Designing a minibinder against a Poribacteria PIN domain-containing protein

The target was a PIN domain-containing protein from a Poribacteria bacterium: MYLDTCCLNRLFDDQTQVRIRQETEAVKIILARFFTTQWKWVISTVLVNEVRKTPNKTLRAEMEILLDLADQNITVGAIETARAAHLESLGFKWLDALHIACAESGEADILLTTDDRMLRRAKRSYLQLRVRVENPYVWFQEVSEHEHTSFVRG

The starting design was a helical minibinder of 88 residues: MIKKLLKKYKKTAKKLEKVIKKAKKNPKDFYRLFFILLYILEFAYDDIKEKAEKEDDEEFKKELKKIVKILKKLIDELDDIIDEILKQ

Computed backbone of the complex, before any changes:
Amino acid sequence: MYLDTCCLNRLFDDQTQVRIRQETEAVKIILARFFTTQWKWVISTVLVNEVRKTPNKTLRAEMEILLDLADQNITVGAIETARAAHLESLGFKWLDALHIACAESGEADILLTTDDRMLRRAKRSYLQLRVRVENPYVWFQEVSEHEHTSFVRG
Amino acid sequence: MIKKLLKKYKKTAKKLEKVIKKAKKNPKDFYRLFFILLYILEFAYDDIKEKAEKEDDEEFKKELKKIVKILKKLIDELDDIIDEILKQ
């Protein structure tokens, strides 16, 4: 499972909006489940680089420390760059294309983002992607419904 | 599968220990990070403690209880750090 920068930033964002609180709660539970399950937290050098460019010194330090909990860090190379160039030709922004390419190289089943433009582009091009792209709140609600359904059936 | 989970628990508990040690160098500014780490630890503590209570294999139960003790120690350490922050 791969979380992009805006998804992780929810943990530190202003919680006055309901949507931001819902997304933040989902991200917190997902991070905790990396501990208690076989879920693998995948990050990349693209993500690390974006965090390092965060202007706020405290937020940058907190994010860098949080990323030390990740299970795998994908190094961007020629494979990822070539893949990202193809995704860019489909309408993805360059950095979003690099995130997708790294998530695919890490064999992540899902990429989580709170960027609605990225989500719309991913839905339009879903047959061209090797990773599902979803909102963390929407995805966690889906997972919770399946777990409830399986429990009731059992 | 329990062996894979136990390996994951030990590895992640060690990572959390290292992360807390790193964050302690700047405690005043990192209160949001400390609350996130506390949430992760409390969630894992409750879940693994329940698994340990239900486990019939005494050797795996013993290993799970060792993890629970480590998590409790880390939770107490974070509680102390947060208490220090709130005094200031």

The site on the target was mostly helical. It offered hydrophobic side chains, including Leu11, Phe12, Phe35, Ile65, Leu66 and Leu69, alongside charged ones such as Arg33, Glu62, Asp68 and Asp71. All structures were predicted and all binding outcomes inferred from them, with nothing measured. Each trial mutated the best binder so far, called the incumbent. Mutated residues always belonged to the binder, and the partners they touched to the target.

Trial 1 changed glutamate 53 to lysine, at a second-helix position with no lasting target contact. Put simply, the mutation left the binder predicted to stick just as before. The lysine found no partner either, which probably explained why reversing the charge mattered so little. The starting design remained the incumbent.

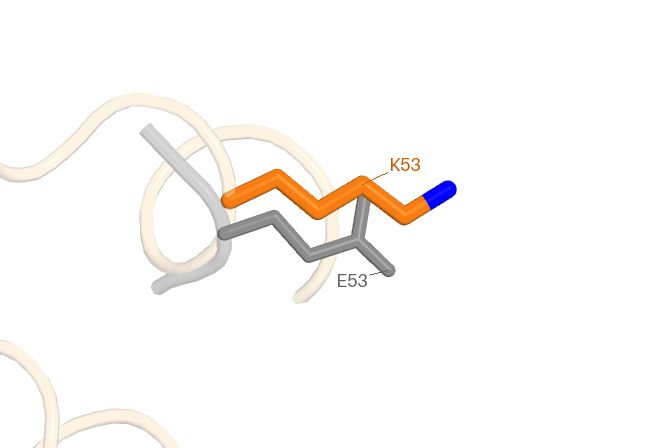
Glutamate 53 to lysine, with the old side chain gray and the new one orange; target residues, blue in close-ups, are too distant to appear here. Only one of the repeated predictions is pictured each time, with dashes for its possible hydrogen bonds; the text counts only contacts that most of the models share.

Trial 2 changed leucine 16 to serine in the first helix, where the leucine rested against target Phe35 and Leu69. In this binder, the mutation was a neutral change for predicted binding and was not kept. Serine only grazed those residues, but binder Leu41 now reached Phe35, perhaps compensating.

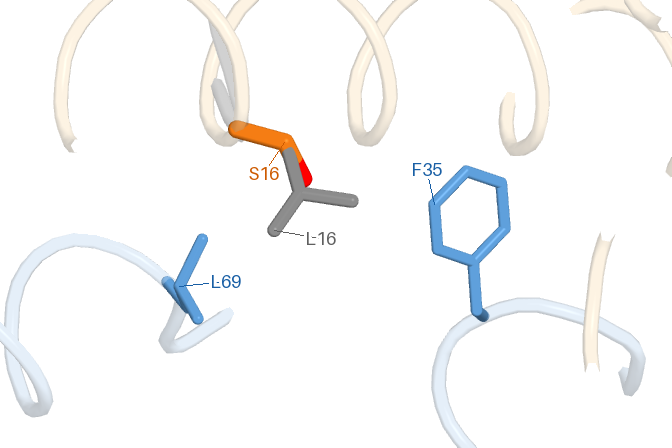
Leucine 16 to serine, beside target Phe35 and Leu69.

Trial 3 changed threonine 12 to glycine, also in the first helix. The threonine lay against target Phe35. Introduced into the incumbent, the mutation produced a gain in predicted binding and was carried forward. Glycine hardly met Phe35, which now contacted binder Ile40 and drew away from binder Ala44, Ile48 and Leu71. Binder Lys15 gained a hydrogen bond to the backbone of target Leu69. Glycine usually destabilizes a helix, but removing the side chain may have let the binder settle better around the aromatic ring.

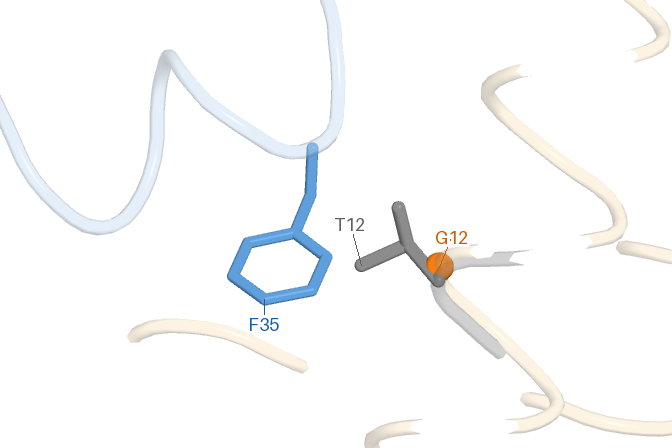
Threonine 12 to glycine, beside target Phe35.

Trial 4 changed glycine 12 to alanine and, in the second helix, leucine 37 to glutamine and phenylalanine 43 to histidine. Gly12 had skimmed target Phe35, Leu37 had skimmed Leu69, and Phe43 had covered Ala32, Arg33 and Thr36. Together, the mutations made the modelled binder stick far less tightly, and they were dropped. Alanine pressed on Phe35, glutamine had no stable partner, and histidine retained only Ala32. Renewed crowding or lost hydrophobic surface could have been responsible, but the effects were not separable.

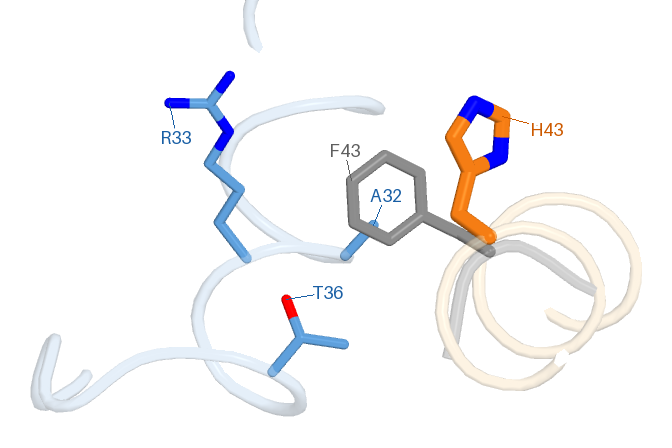
Phenylalanine 43 to histidine, with target Ala32, Arg33 and Thr36.

Trial 5 changed tyrosine 39 to phenylalanine in the second helix. The tyrosine lay across target Lys28, Ile29 and Ala32. The mutation was neutral for computed binding, and the incumbent stayed. Phenylalanine kept the same partners, suggesting that the hydroxyl was dispensable.

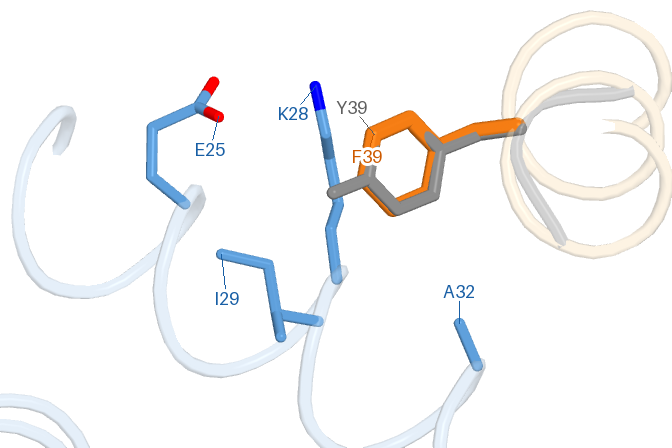
Tyrosine 39 to phenylalanine, with target Glu25, Lys28, Ile29 and Ala32.

Trial 6 changed the neighbouring isoleucine 40 to tryptophan. The isoleucine sat against target Ala32 and Phe35. In the incumbent, this produced a large loss in predicted binding and was rejected. Tryptophan touched Leu31, Ala32, Leu66 and Leu69 and hydrogen-bonded to the Lys28 backbone, but left Phe35, while binder Lys15, Val19 and Phe30 lost contacts. Its bulk probably disturbed the surrounding fit, despite its longer reach.

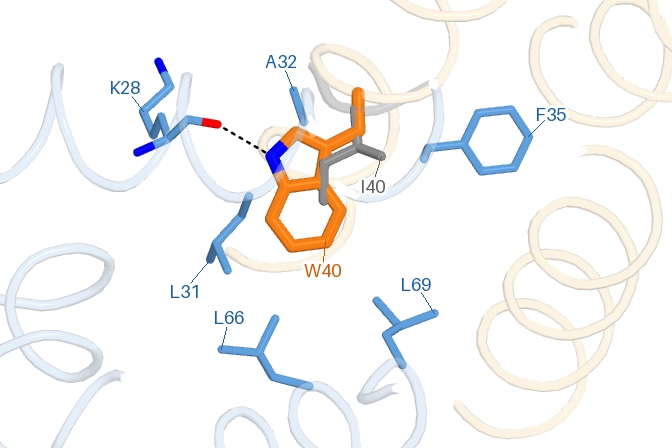
Isoleucine 40 to tryptophan, among target Lys28, Leu31, Ala32, Phe35, Leu66 and Leu69.

Trial 7 changed arginine 32 to aspartate, leucine 33 to phenylalanine and isoleucine 36 to methionine, early in the second helix. Arg32 had touched target Phe12 and formed a salt bridge with Glu62. Leu33 had met Glu62, Ile65 and Leu66, and Ile36 had met Leu11 and Phe12. Put simply, the resulting binder was expected to stick much less tightly, and it was discarded. Phenylalanine kept the leucine's partners, methionine traded Phe12 for Leu66, and aspartate only brushed Glu62. Uncovering Phe12 and placing like charges together were plausible causes, though neither was isolated.

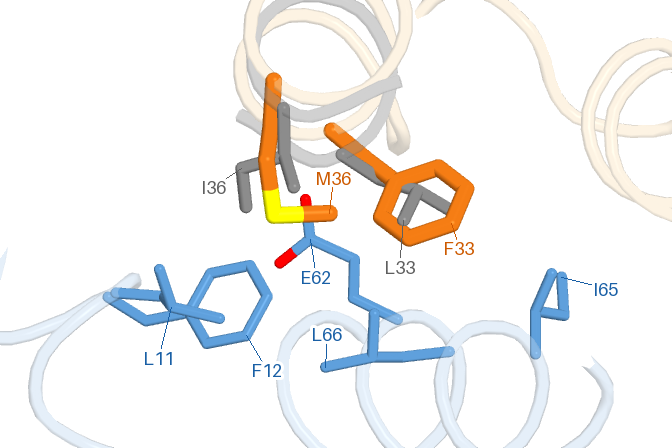
Leucine 33 to phenylalanine and isoleucine 36 to methionine, with target Leu11, Phe12, Glu62, Ile65 and Leu66.

Trial 8 changed valine 19 to asparagine in the first helix. The valine contacted target Ile65, Asp68 and Leu69. In this binder, the mutation was a setback for predicted binding, so valine stayed. Asparagine still met Ile65 and Leu69 and hydrogen-bonded to the Ile65 backbone. That bond probably did not repay the cost of stripping water from an amide beside hydrophobic residues.

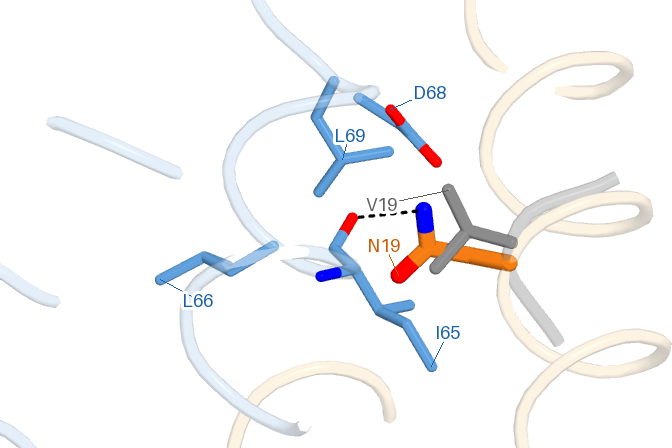
Valine 19 to asparagine, with target Ile65, Leu66, Asp68 and Leu69.

Trial 9 changed arginine 32 to threonine, replacing the side chain that touched target Phe12 and paired with Glu62. It produced no net change in modelled binding, and the incumbent stood. Threonine lost the salt bridge but held Phe12. Losing that bridge was therefore unlikely to explain trial 7 by itself.

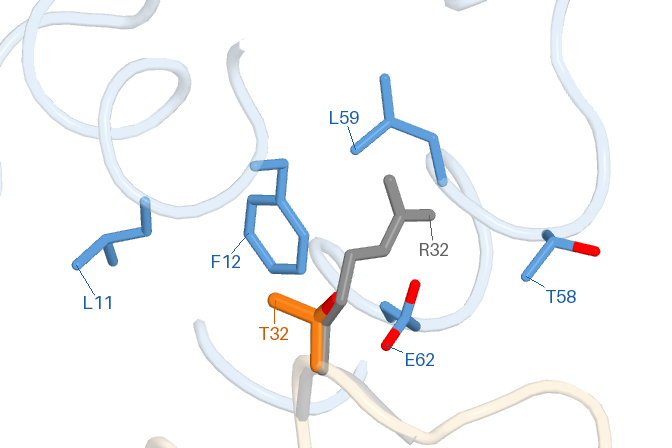
Arginine 32 to threonine, with target Leu11, Phe12, Thr58, Leu59 and Glu62.

Trial 10 changed leucine 16 to isoleucine, isoleucine 36 to leucine and isoleucine 40 to threonine. Leu16 had touched target Phe35 and Leu69, Ile36 had touched Leu11 and Phe12, and Ile40 had touched Ala32 and Phe35. The mutations made the binder stick less tightly in the prediction and were not kept. Ile16 retained only Phe35, Leu36 exchanged Phe12 for Lys28, and Thr40 retained only Ala32. Thinner hydrophobic coverage was the likely cost, with no single mutation shown to be responsible.

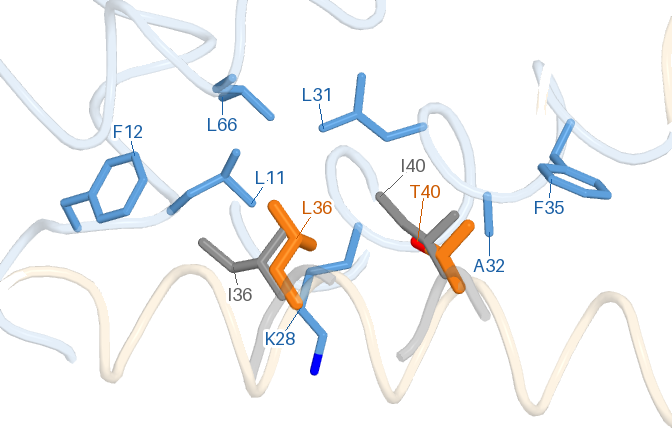
Isoleucine 36 to leucine and isoleucine 40 to threonine, with target residues including Leu11, Phe12, Lys28, Ala32 and Phe35.

Trial 11 changed aspartate 29 to glutamine near the start of the second helix, where the aspartate grazed target Thr58 and Glu62. This was a neutral change for predicted binding and was not adopted. Glutamine also approached Lys57 and Ala61, but its contacts were all apparently too light to matter.

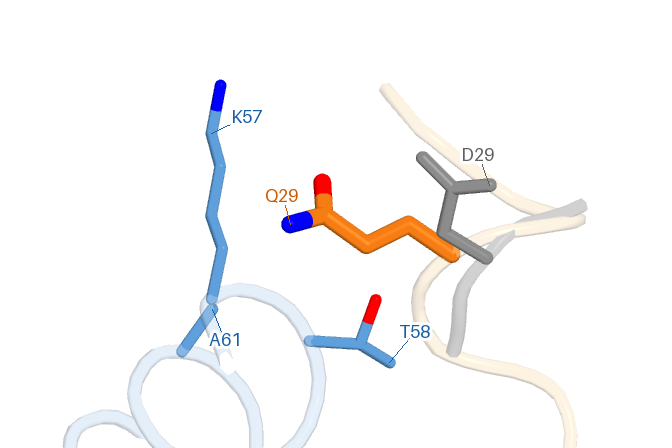
Aspartate 29 to glutamine, near target Lys57, Thr58 and Ala61.

Trial 12 changed lysine 4 to arginine in the first helix, with alanine 44 to isoleucine and aspartate 47 to phenylalanine in the second. Lys4 had brushed target Gln38, Ala44 had brushed Phe35 and Thr36, and Asp47 had rested on Thr36. Introduced into the incumbent, the set produced no net change in computed binding and was left behind. Arginine lacked a steady partner, isoleucine met Phe35, and phenylalanine met Thr36. Binder Tyr9 lost its hold on those same residues, possibly cancelling any benefit.

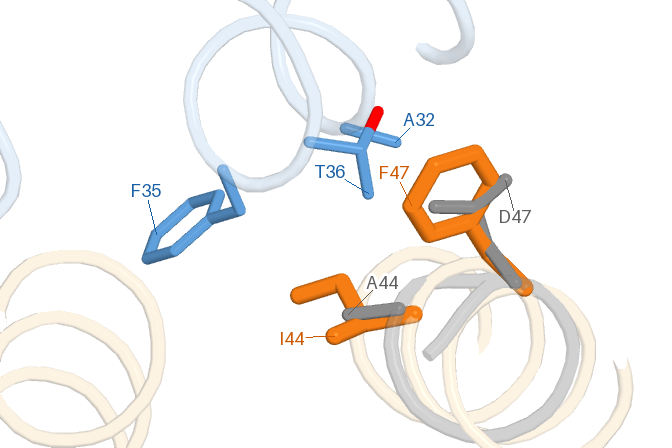
Alanine 44 to isoleucine and aspartate 47 to phenylalanine, with target Ala32, Phe35 and Thr36.

Trial 13 changed lysine 15 to arginine in the first helix. The lysine leaned on target Leu69, hydrogen-bonded to the Leu69 and Ala70 backbones, and paired with Asp71. Put simply, the binder was predicted to stick as before, so lysine stayed. Arginine lost the Leu69 hydrogen bond but preserved the Ala70 bond and the salt bridge, suggesting that either positive side chain served.

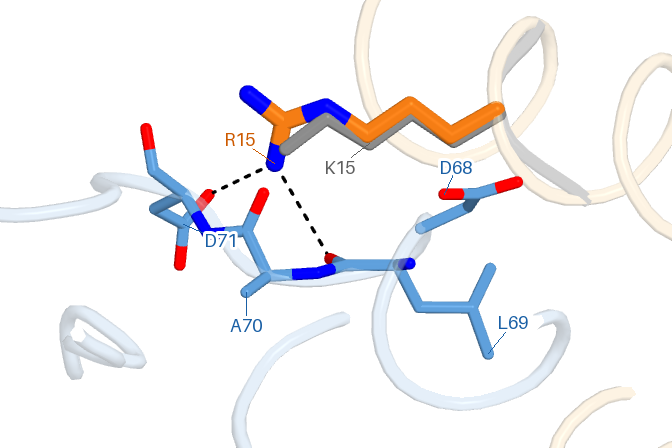
Lysine 15 to arginine, with target Asp68, Leu69, Ala70 and Asp71.

Trial 14 changed aspartate 29 to glutamine, phenylalanine 43 to tyrosine and isoleucine 48 to leucine, all in the second helix. Asp29 had skimmed target Thr58 and Glu62, Phe43 had covered Ala32, Arg33 and Thr36, and Ile48 had grazed Phe35. In this binder, the combination was an improvement for predicted binding and became the incumbent. Tyrosine kept the ring's contacts, added Ile29 and hydrogen-bonded to Arg33, while Gln29 and Leu48 touched the target only lightly. Since Gln29 alone had been neutral, tyrosine was a plausible contributor, but it was never tested separately.

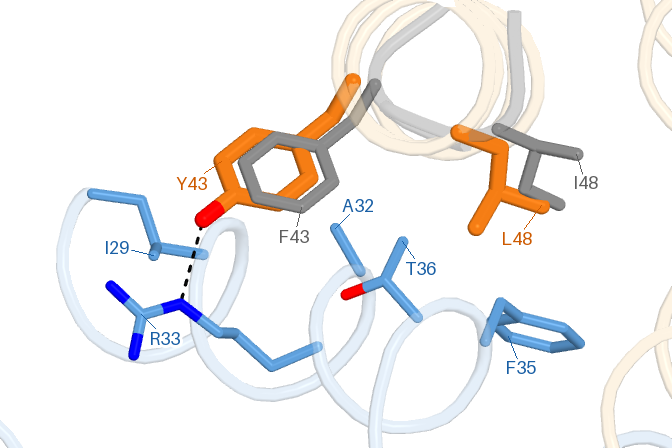
Phenylalanine 43 to tyrosine and isoleucine 48 to leucine, with target Ile29, Ala32, Arg33, Phe35 and Thr36.

Trial 15 changed glutamate 42 to lysine, alanine 44 to valine and aspartate 47 to alanine along the same helix. Glu42 had no regular partner, Ala44 brushed target Phe35 and Thr36, and Asp47 met Thr36. The mutations produced no net change in predicted binding and were not retained. Lysine remained free, alanine kept Thr36, and valine engaged Phe35 and Thr36. Binder Tyr9 again lost contacts, suggesting another even exchange.

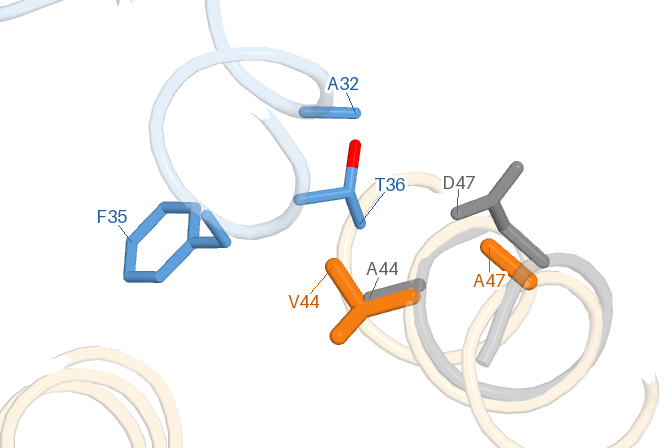
Alanine 44 to valine and aspartate 47 to alanine, with target Ala32, Phe35 and Thr36.

Trial 16 changed arginine 32 to threonine, glutamate 50 to valine and lysine 51 to phenylalanine, again in the second helix. Arg32 had engaged target Phe12 and Glu62, Glu50 had no lasting contact, and Lys51 had hydrogen-bonded to the Thr36 backbone. The modelled binder stuck about as tightly as before, and the incumbent stood. Threonine still touched Phe12 but lost the salt bridge, and valine found no partner. Phenylalanine met target Arg153, which also paired with binder Asp47, perhaps offsetting the lost bonds.

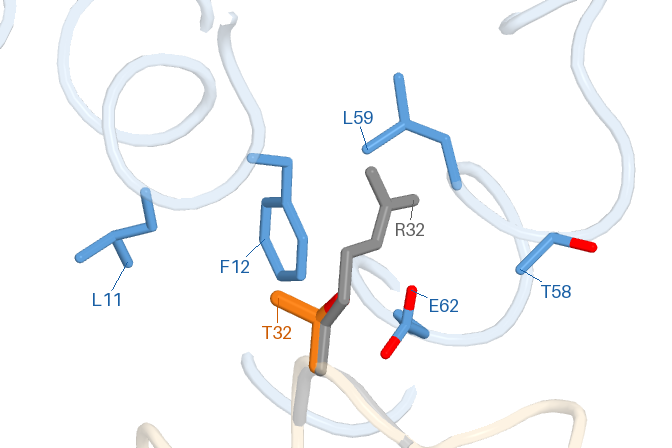
Arginine 32 to threonine, near target Leu11, Phe12, Thr58, Leu59 and Glu62.

The best design overall came from trial 14 and was predicted to bind better than the start. It carried threonine 12 to glycine, aspartate 29 to glutamine, phenylalanine 43 to tyrosine and isoleucine 48 to leucine: MIKKLLKKYKKGAKKLEKVIKKAKKNPKQFYRLFFILLYILEYAYDDLKEKAEKEDDEEFKKELKKIVKILKKLIDELDDIIDEILKQ

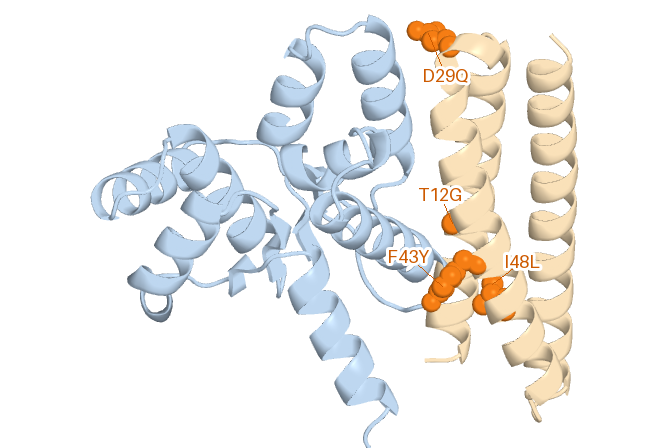
The final complex, with the target pale blue, the binder pale orange and side chains that differ from the start as orange spheres.

Against this target, the predictions favored a closely fitted hydrophobic face. Medium-sized aliphatic side chains carried much of it, with binder Val19 on target Ile65 and Leu69, binder Leu33 on Ile65 and Leu66, binder Ile36 on Leu11 and Phe12, and binder Ile40 on Leu31, Ala32 and Phe35. They favored glycine at binder position 12, beside target Phe35, and a combination that included tyrosine at 43. Either tyrosine or phenylalanine served at 39, and either lysine or arginine at 15, facing target Asp71. Binder positions 29, 44 and 47 were tolerant, and 16 and 32 accepted small polar residues.

The predictions disfavored tryptophan at binder position 40 and asparagine at 19. They also went against combinations that uncovered target Phe12, set an acid beside target Glu62, or made the hydrophobic face more polar at binder positions 37 and 40.